User: The site on YneQ, from Bacillales, mixes exposed hydrophobic side chains, loop backbone and charges of both signs. How can a helical minibinder of 85 residues cover the greasy parts while satisfying the polar ones?

The target sequence is: MAFGIKKEELNLWKAVVASGEVALLTHYWYDERFPQYNTVTKAGCSNRQKLIRWGKSHGLKEEWLHERECFPHFDLIGKQEEEIVQIERKSNNAVLINGIK

The starting binder is: MSEEAREIWESMEEFKEWLEEDLARALAGEGRRELADNMEFYEKNLRYYRHLIREMAKVSREDARELLRLYREVLAVYERIRALQ

This is the structural model for those sequences.
């Protein structure tokens, strides 16, 4: 069953991000602007420059970076989310916290 | 209650417990920064549960009504957390 984010998943994401690794956390979510999508993937890293370089390798612009919620991060939705998560399943460049996608 | 509604209910109870733990820590003078950092996550979860309840109402008004009672309890805890911000 599809649900919101769990405390354990968020805490693990925070720990990996704090260690200086890029970490991806996917969770179910709803936004009326994008009713066709039901997930968002948060990609974060405590090392801001490392995150920017990782983002550029996926076509993400530096100005899309959010600084809220304790660590810099990107919020990924839609086809962009799908493509990036698929790529990272096959690589060791980022840590995937959960397997929703 | 249907199986789907029961699963949503259980998930919301877990989320309520999470909020209660964070609120209790903040009231004891701990984890205030963590609360501020988590506010967007709390709000995303609330928005998502509200959406699920809206969708449940299309299938079972009775189940949605029960889920909404729990949702209001969760929202009350969230509002206490928000008041600390």
């Amino acid at each position: 069953m599809a649900f919101g984010i769990k405390k354990e998943e968020l805490n693990l994401w925070k720990a990996v991000v704090a260690s200086g690794e890029v970490a991806l956390l996917t969770h179910y979510w709803y936004d009326e602007r994008f009713p066709q999508y039901n997930t968002v993937t948060k990609a974060g890293c405590s090392n801001r420059q490392k995150l920017i370089r990782w983002g550029k390798s996926h076509g993400l612009k530096e100005e899309w970076l959010h600084e809220r919620e304790c660590f810099p991060h990107f919020d990924l939705i839609g086809k962009q989310e799908e493509e990036i998560v698929q790529i990272e399943r096959k690589s060791n460049n980022a840590v995937l916290i959960n397997g929703i996608k | 209650m249907s199986e789907e509604a029961r699963e949503i209910w259980e998930s919301m109870e877990e989320f309520k417990e999470w909020l209660e733990e964070d609120l209790a820590r903040a009231l004891a003078g701990e984890g205030r920064r963590e609360l501020a950092d988590n506010m967007e996550f709390y709000e995303k979860n609330l928005r998502y549960y509200r959406h699920l309840i809206r969708e449940m109402a299309k299938v079972s008004r009775e189940d949605a009504r029960e889920l909404l009672r729990l949702y209001r309890e969760v929202l009350a805890v969230y509002e206490r957390i928000r008041a600390l911000q």

Expert: At the start, binder helix 1 runs along the target's N-terminal loop and the helix carrying K7 and L10. Binder helix 2 meets that same loop and the target's surface around W29, K42 and E69. Every structure and binding effect here is computed, and none is measured. Each trial is compared with the template, meaning the best design so far.

User: What does E7N do, early in binder helix 1?

Expert: It is predicted to be neutral, so the template stays. The shorter asparagine gives up glutamate's packing on target M1 and F3, and binder E4 also leaves M1. These peripheral contacts seem to contribute little.

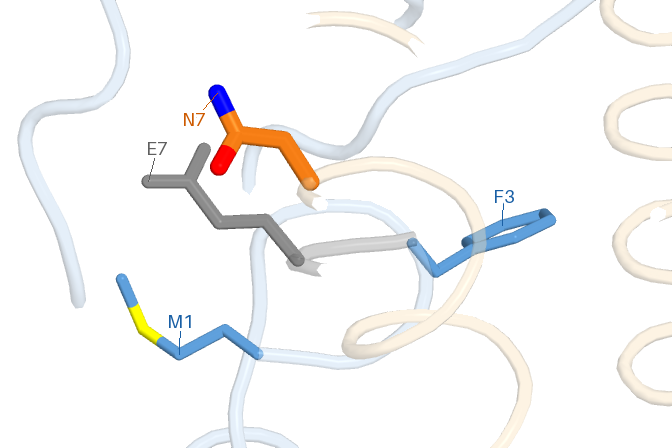
E7N beside target M1 and F3, with the old side chain gray, the new one orange and target residues blue. Each close-up shows one of several predicted models, with close polar atoms joined by dashes; the text follows the consensus of the predictions, so the two can differ.

User: And F41L+N45E, in helix 2?

Expert: The pair comes out level in the prediction and is not kept. Leucine retains the ring's contacts with target I5 and L10 but loses K42 and E69. Glutamate, like asparagine, touches target G4 and hydrogen-bonds to the I5 backbone. Preserving both hydrophobic cover and that bond may explain the tolerance.

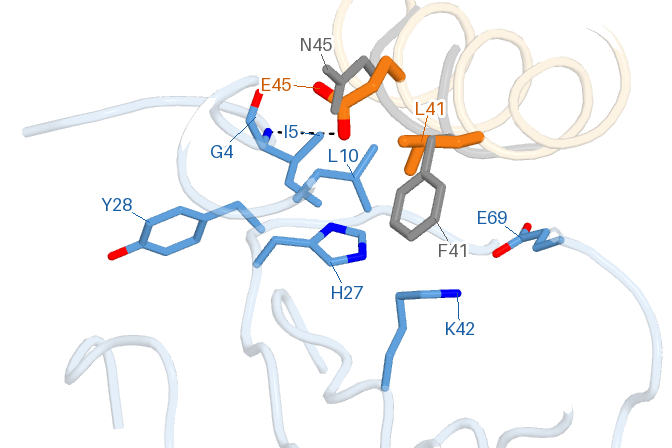
F41L+N45E among target residues including G4, I5, L10 and K42.

User: How about W18F+Y49N, one in each helix?

Expert: This comes out behind in the prediction. Tryptophan spans target I5, K6, K7 and L10, whereas phenylalanine reaches only K7 and L10. Position 49 loses a faint contact with target F3 and G4, and binder E40 loses its salt bridge to target R68. The smaller ring is a plausible cause, though it is not isolated.

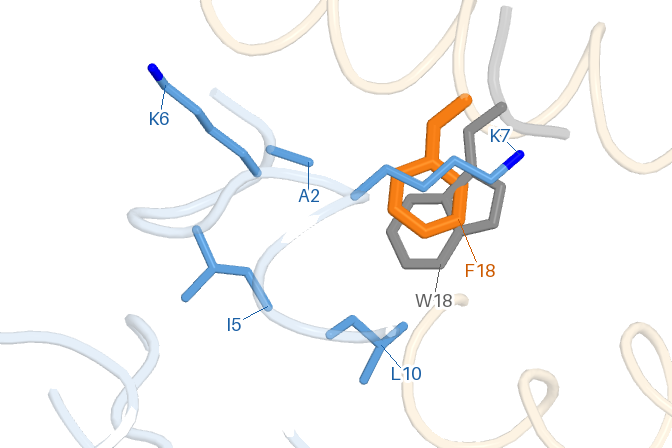
W18F near target I5, K6, K7 and L10.

User: What happens with N45V+H51R in helix 2?

Expert: It is predicted to be strongly deleterious, with no reliable binding arrangement. In the template, N45 bonds to the target's I5 backbone and H51 rests on target Y30. Valine's side chain cannot hydrogen-bond, but the arginine could also be responsible.

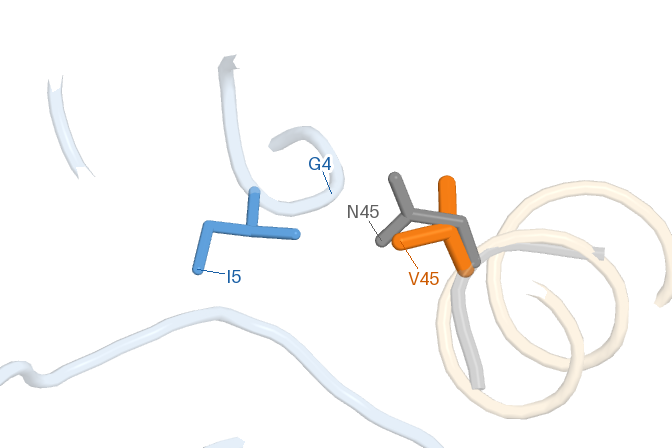
N45V near target G4 and I5, with the variant laid onto the earlier design's pose.

User: And N45I+H51V, at the same positions?

Expert: This too falls far behind in the prediction, and the binder's placement is uncertain. Isoleucine likewise offers the target's I5 backbone no polar partner, while valine removes the ring against Y30. Since glutamate is tolerated at 45, polarity probably matters there, although both hydrophobic variants also change H51.

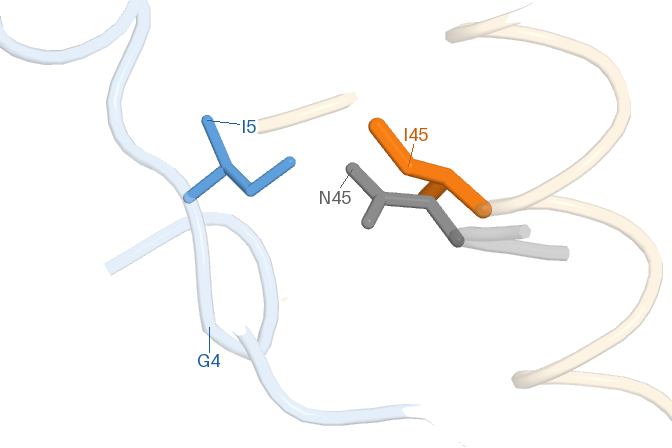
N45I near target G4 and I5.

User: What about R47K, also in helix 2?

Expert: The predicted effect is neutral, and the template is unchanged. Arginine only grazes target Y30, and lysine grazes Y30 and D31. The charge is conserved, with little packing at stake.

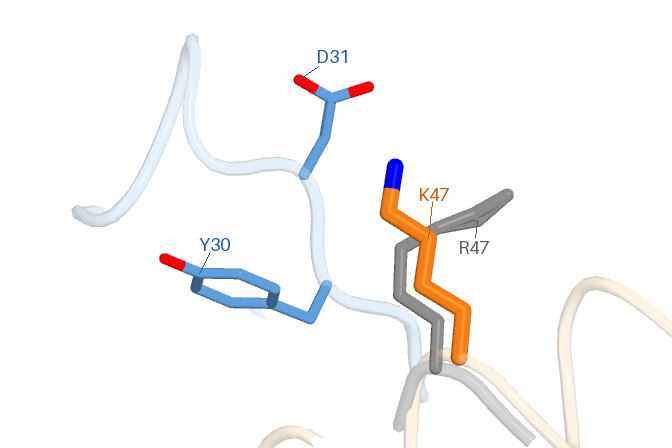
R47K near target Y30 and D31.

User: How does E7K+W18G fare in helix 1?

Expert: It is predicted to be deleterious. The new lysine keeps target F3 but loses M1. Glycine abandons tryptophan's broad contact and merely brushes target K7. Position 7 has already tolerated a replacement, so the missing ring, or glycine's weak helix propensity, is the likelier cause.

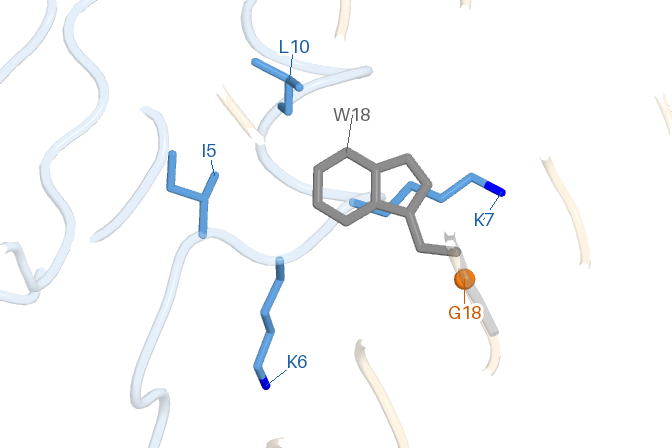
W18G near target I5, K6, K7 and L10.

User: And E14W+N38T, across both helices?

Expert: The pair comes out far ahead in the prediction and becomes the template. Position 14 trades a salt bridge with target K6 for packing on F3, while threonine keeps asparagine's hydrogen bond to target K14. Binder S11 and Y48 gain bonds to the backbone of target A2 and M1 respectively, and binder L52 meets A2, though D22 loses its bridge to target K7. A better-held N-terminal loop may explain the gain, but neither replacement can be credited alone.

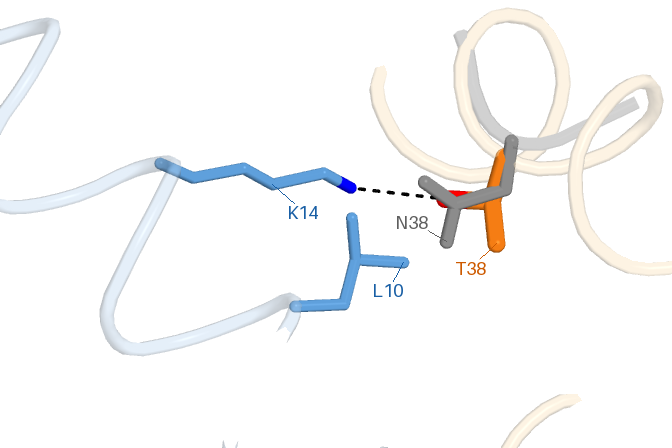
N38T near target L10 and K14.

User: What does W18Q+R47S do to this template?

Expert: The prediction puts it far behind, without a dependable pose. Glutamine replaces the large ring beside target I5 and L10 with a smaller polar group, and serine replaces an arginine that hardly reaches target Y30. Every variant lacking W18 fares worse, suggesting that its broad surface matters, although each includes another replacement.

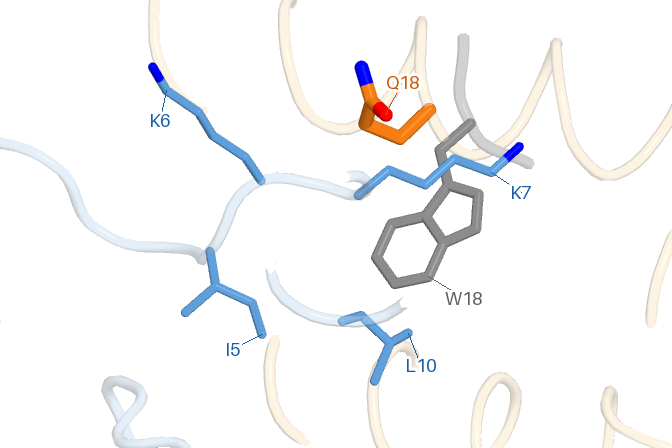
W18Q near target I5, K6, K7 and L10.

User: What about E7L+Y48F, one in each helix?

Expert: It is predicted to be strongly deleterious. Position 7 just skims target A2 either way. Phenylalanine keeps tyrosine's packing on target F3, G4, Y28 and W29, but lacks the hydroxyl and loses the bond to the M1 backbone. That is the visible difference, though leucine may share the responsibility.

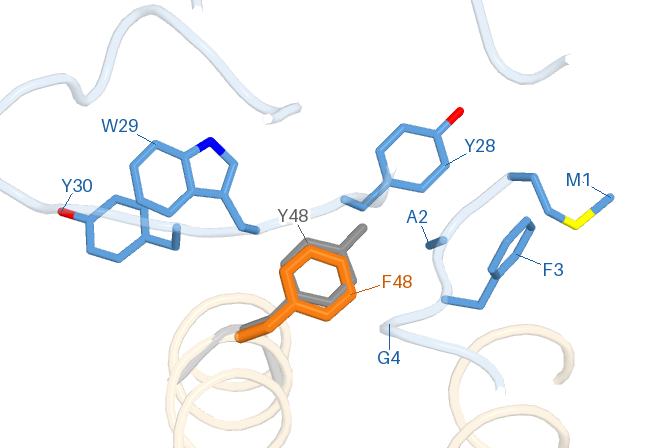
Y48F among target residues including M1, F3, Y28 and W29.

User: And S11V alone, in helix 1?

Expert: Valine comes out behind in the prediction. It still packs on target A2 and F3 but cannot make serine's hydrogen bond to the A2 backbone. A small polar group seems to suit this template better.

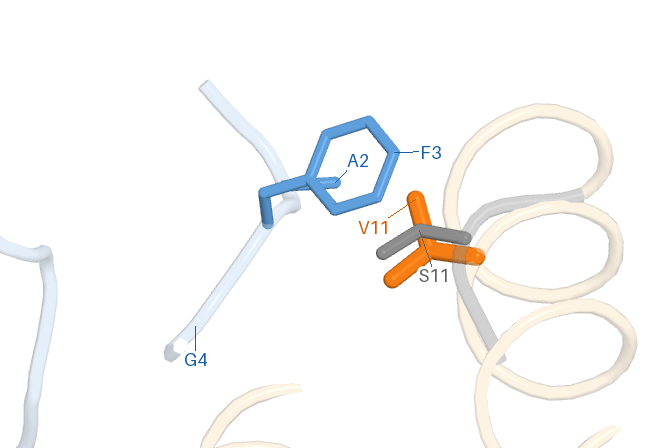
S11V near target A2, F3 and G4.

User: What about the combination S11V+E40Q?

Expert: Together they are predicted to be strongly deleterious, leaving no convincing pose. Besides removing serine's bond, this neutralizes the helix 2 glutamate that bridges to target K42 and R68. The setback exceeds that of S11V alone, which suggests that the negative charge matters.

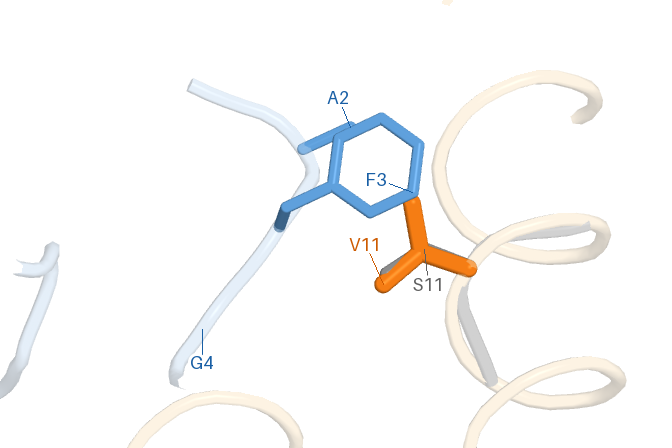
S11V near target A2, F3 and G4, with the variant laid onto the earlier design's pose.

User: How does W14P+E34A do, across both helices?

Expert: It comes out behind in the prediction, despite new bonds from binder Y48 and Y49 to the target backbone. Proline loses tryptophan's packing on target F3 and may distort helix 1. Position 34 is only marginally in contact with target K14 before or after, so proline is the likelier cause.

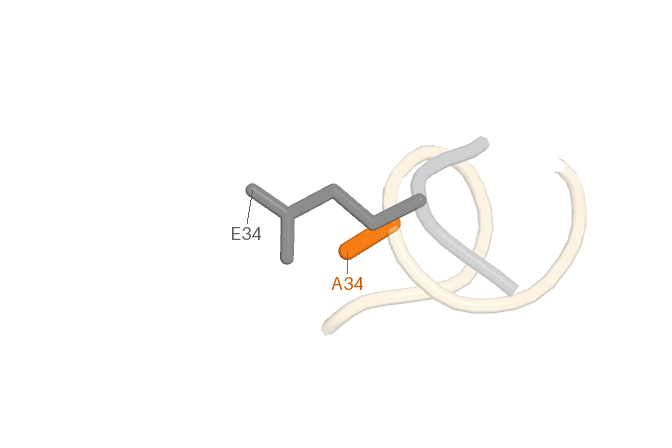
E34A, with no target residue close enough to be drawn.

User: And F41P, within helix 2?

Expert: The predicted effect is strongly deleterious, and no trustworthy complex emerges. The ring covering target I5, L10 and K42 disappears, and proline lacks the backbone NH that a helix needs. Given the tolerance for leucine, both lost bulk and helix disruption are plausible reasons.

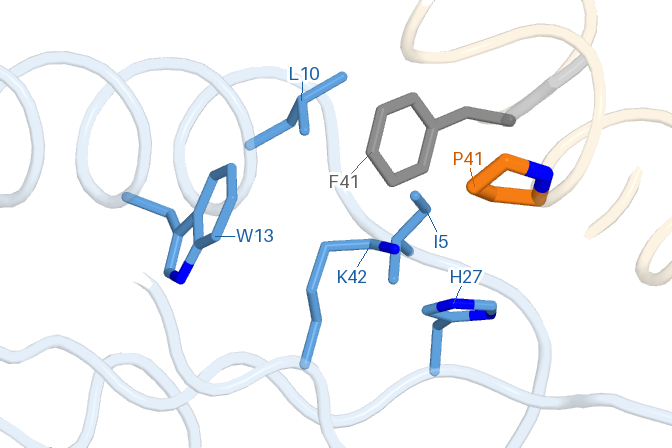
F41P among target I5, L10, W13, H27 and K42.

User: What does K44E do in the same helix?

Expert: It is predicted to be beneficial and joins the template. Lysine packs on target I5 but sits near the similarly charged K42. Glutamate forms a salt bridge with K42, hydrogen-bonds to target H27 and packs on W29. Turning repulsion into attraction apparently outweighs its new proximity to the target's acidic D75.

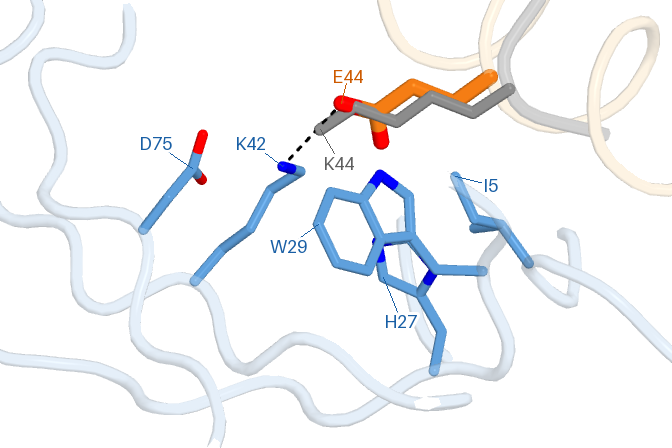
K44E among target I5, H27, W29, K42 and D75.

User: How about S11V+R33M, one in each helix?

Expert: This comes out even in the prediction and is not adopted. Valine keeps target F3 but loses the A2 backbone bond, and methionine touches target E69 without arginine's salt bridge. The contacts do not explain why valine now carries no apparent cost; both the template and the accompanying replacement differ.

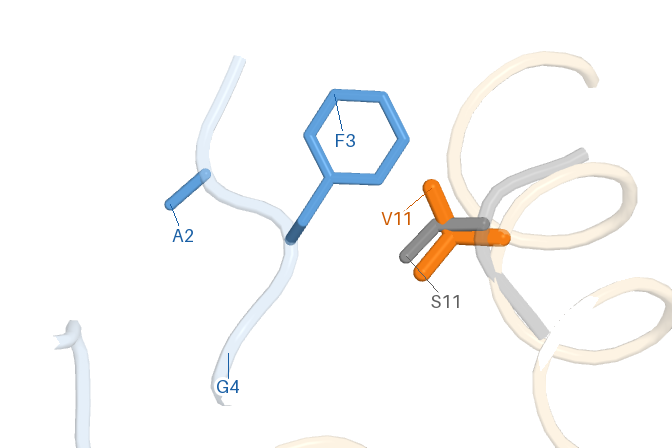
S11V beside target A2, F3 and G4.

User: And A26G, in helix 1?

Expert: It is predicted to be neutral, so alanine stays. Neither residue makes lasting contact with the target, and losing the methyl group appears harmless.

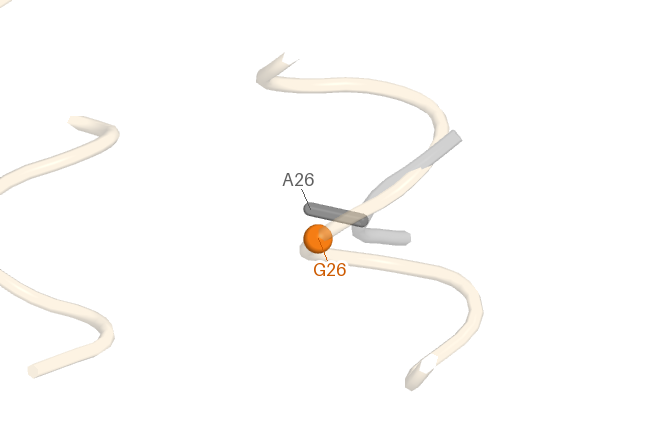
A26G, with no target residue near enough to be drawn.

User: What about I8L, earlier in that helix?

Expert: The prediction is neutral, and the template stands. Packing shifts from target A2 to F3, binder W14 leaves F3, and binder S11 and Y48 lose their backbone bonds. New packing, including binder E7 on target F3 and Y48 on target Y30, may compensate. Those bonds therefore do not seem essential in every setting.

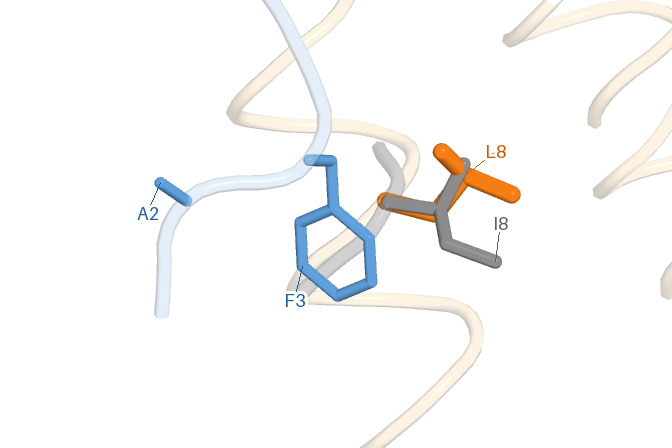
I8L near target A2 and F3.

User: Which design is best overall, and what does this target want?

Expert: The best carries E14W+N38T+K44E. It comes out far ahead of the start in the prediction, with a confidently modelled interface.

Its sequence is: MSEEAREIWESMEWFKEWLEEDLARALAGEGRRELADTMEFYEENLRYYRHLIREMAKVSREDARELLRLYREVLAVYERIRALQ

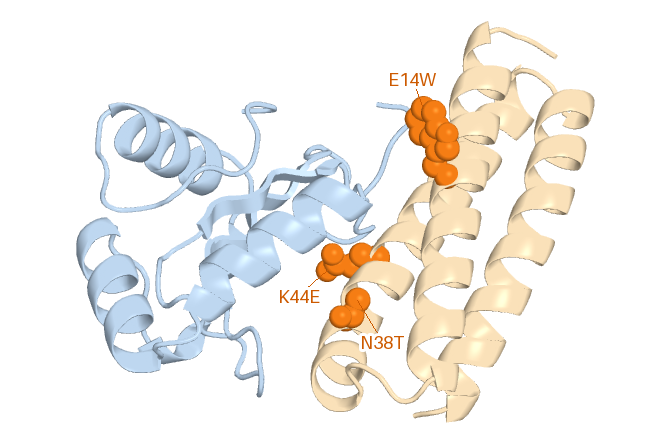
The whole final complex, with the target pale blue, the binder pale orange and side chains that differ from the start as orange spheres.

The predictions favor a hydrophobic center, with binder W18 and a bulky nonpolar residue at 41 covering target I5 and L10. They also favor W14 against target F3 together with T38 bonding to target K14, a gain seen only as a pair.

Along the target's N-terminal loop, they favor side chains that can bond to backbone: asparagine or glutamate at binder position 45, tyrosine at 48 and, less consistently, serine at 11. Acidic residues at binder positions 40 and 44 suit target R68 and K42. Binder positions 8, 26 and 47 tolerate the modest replacements tried, and position 7 accepts asparagine.

The predictions argue against proline in the contacting helices, lysine at 44 and neutralizing E40. With less certainty, because those replacements come in pairs, they also discourage shrinking W18, removing the Y48 hydroxyl, or placing a branched hydrophobic residue at 45 while replacing H51.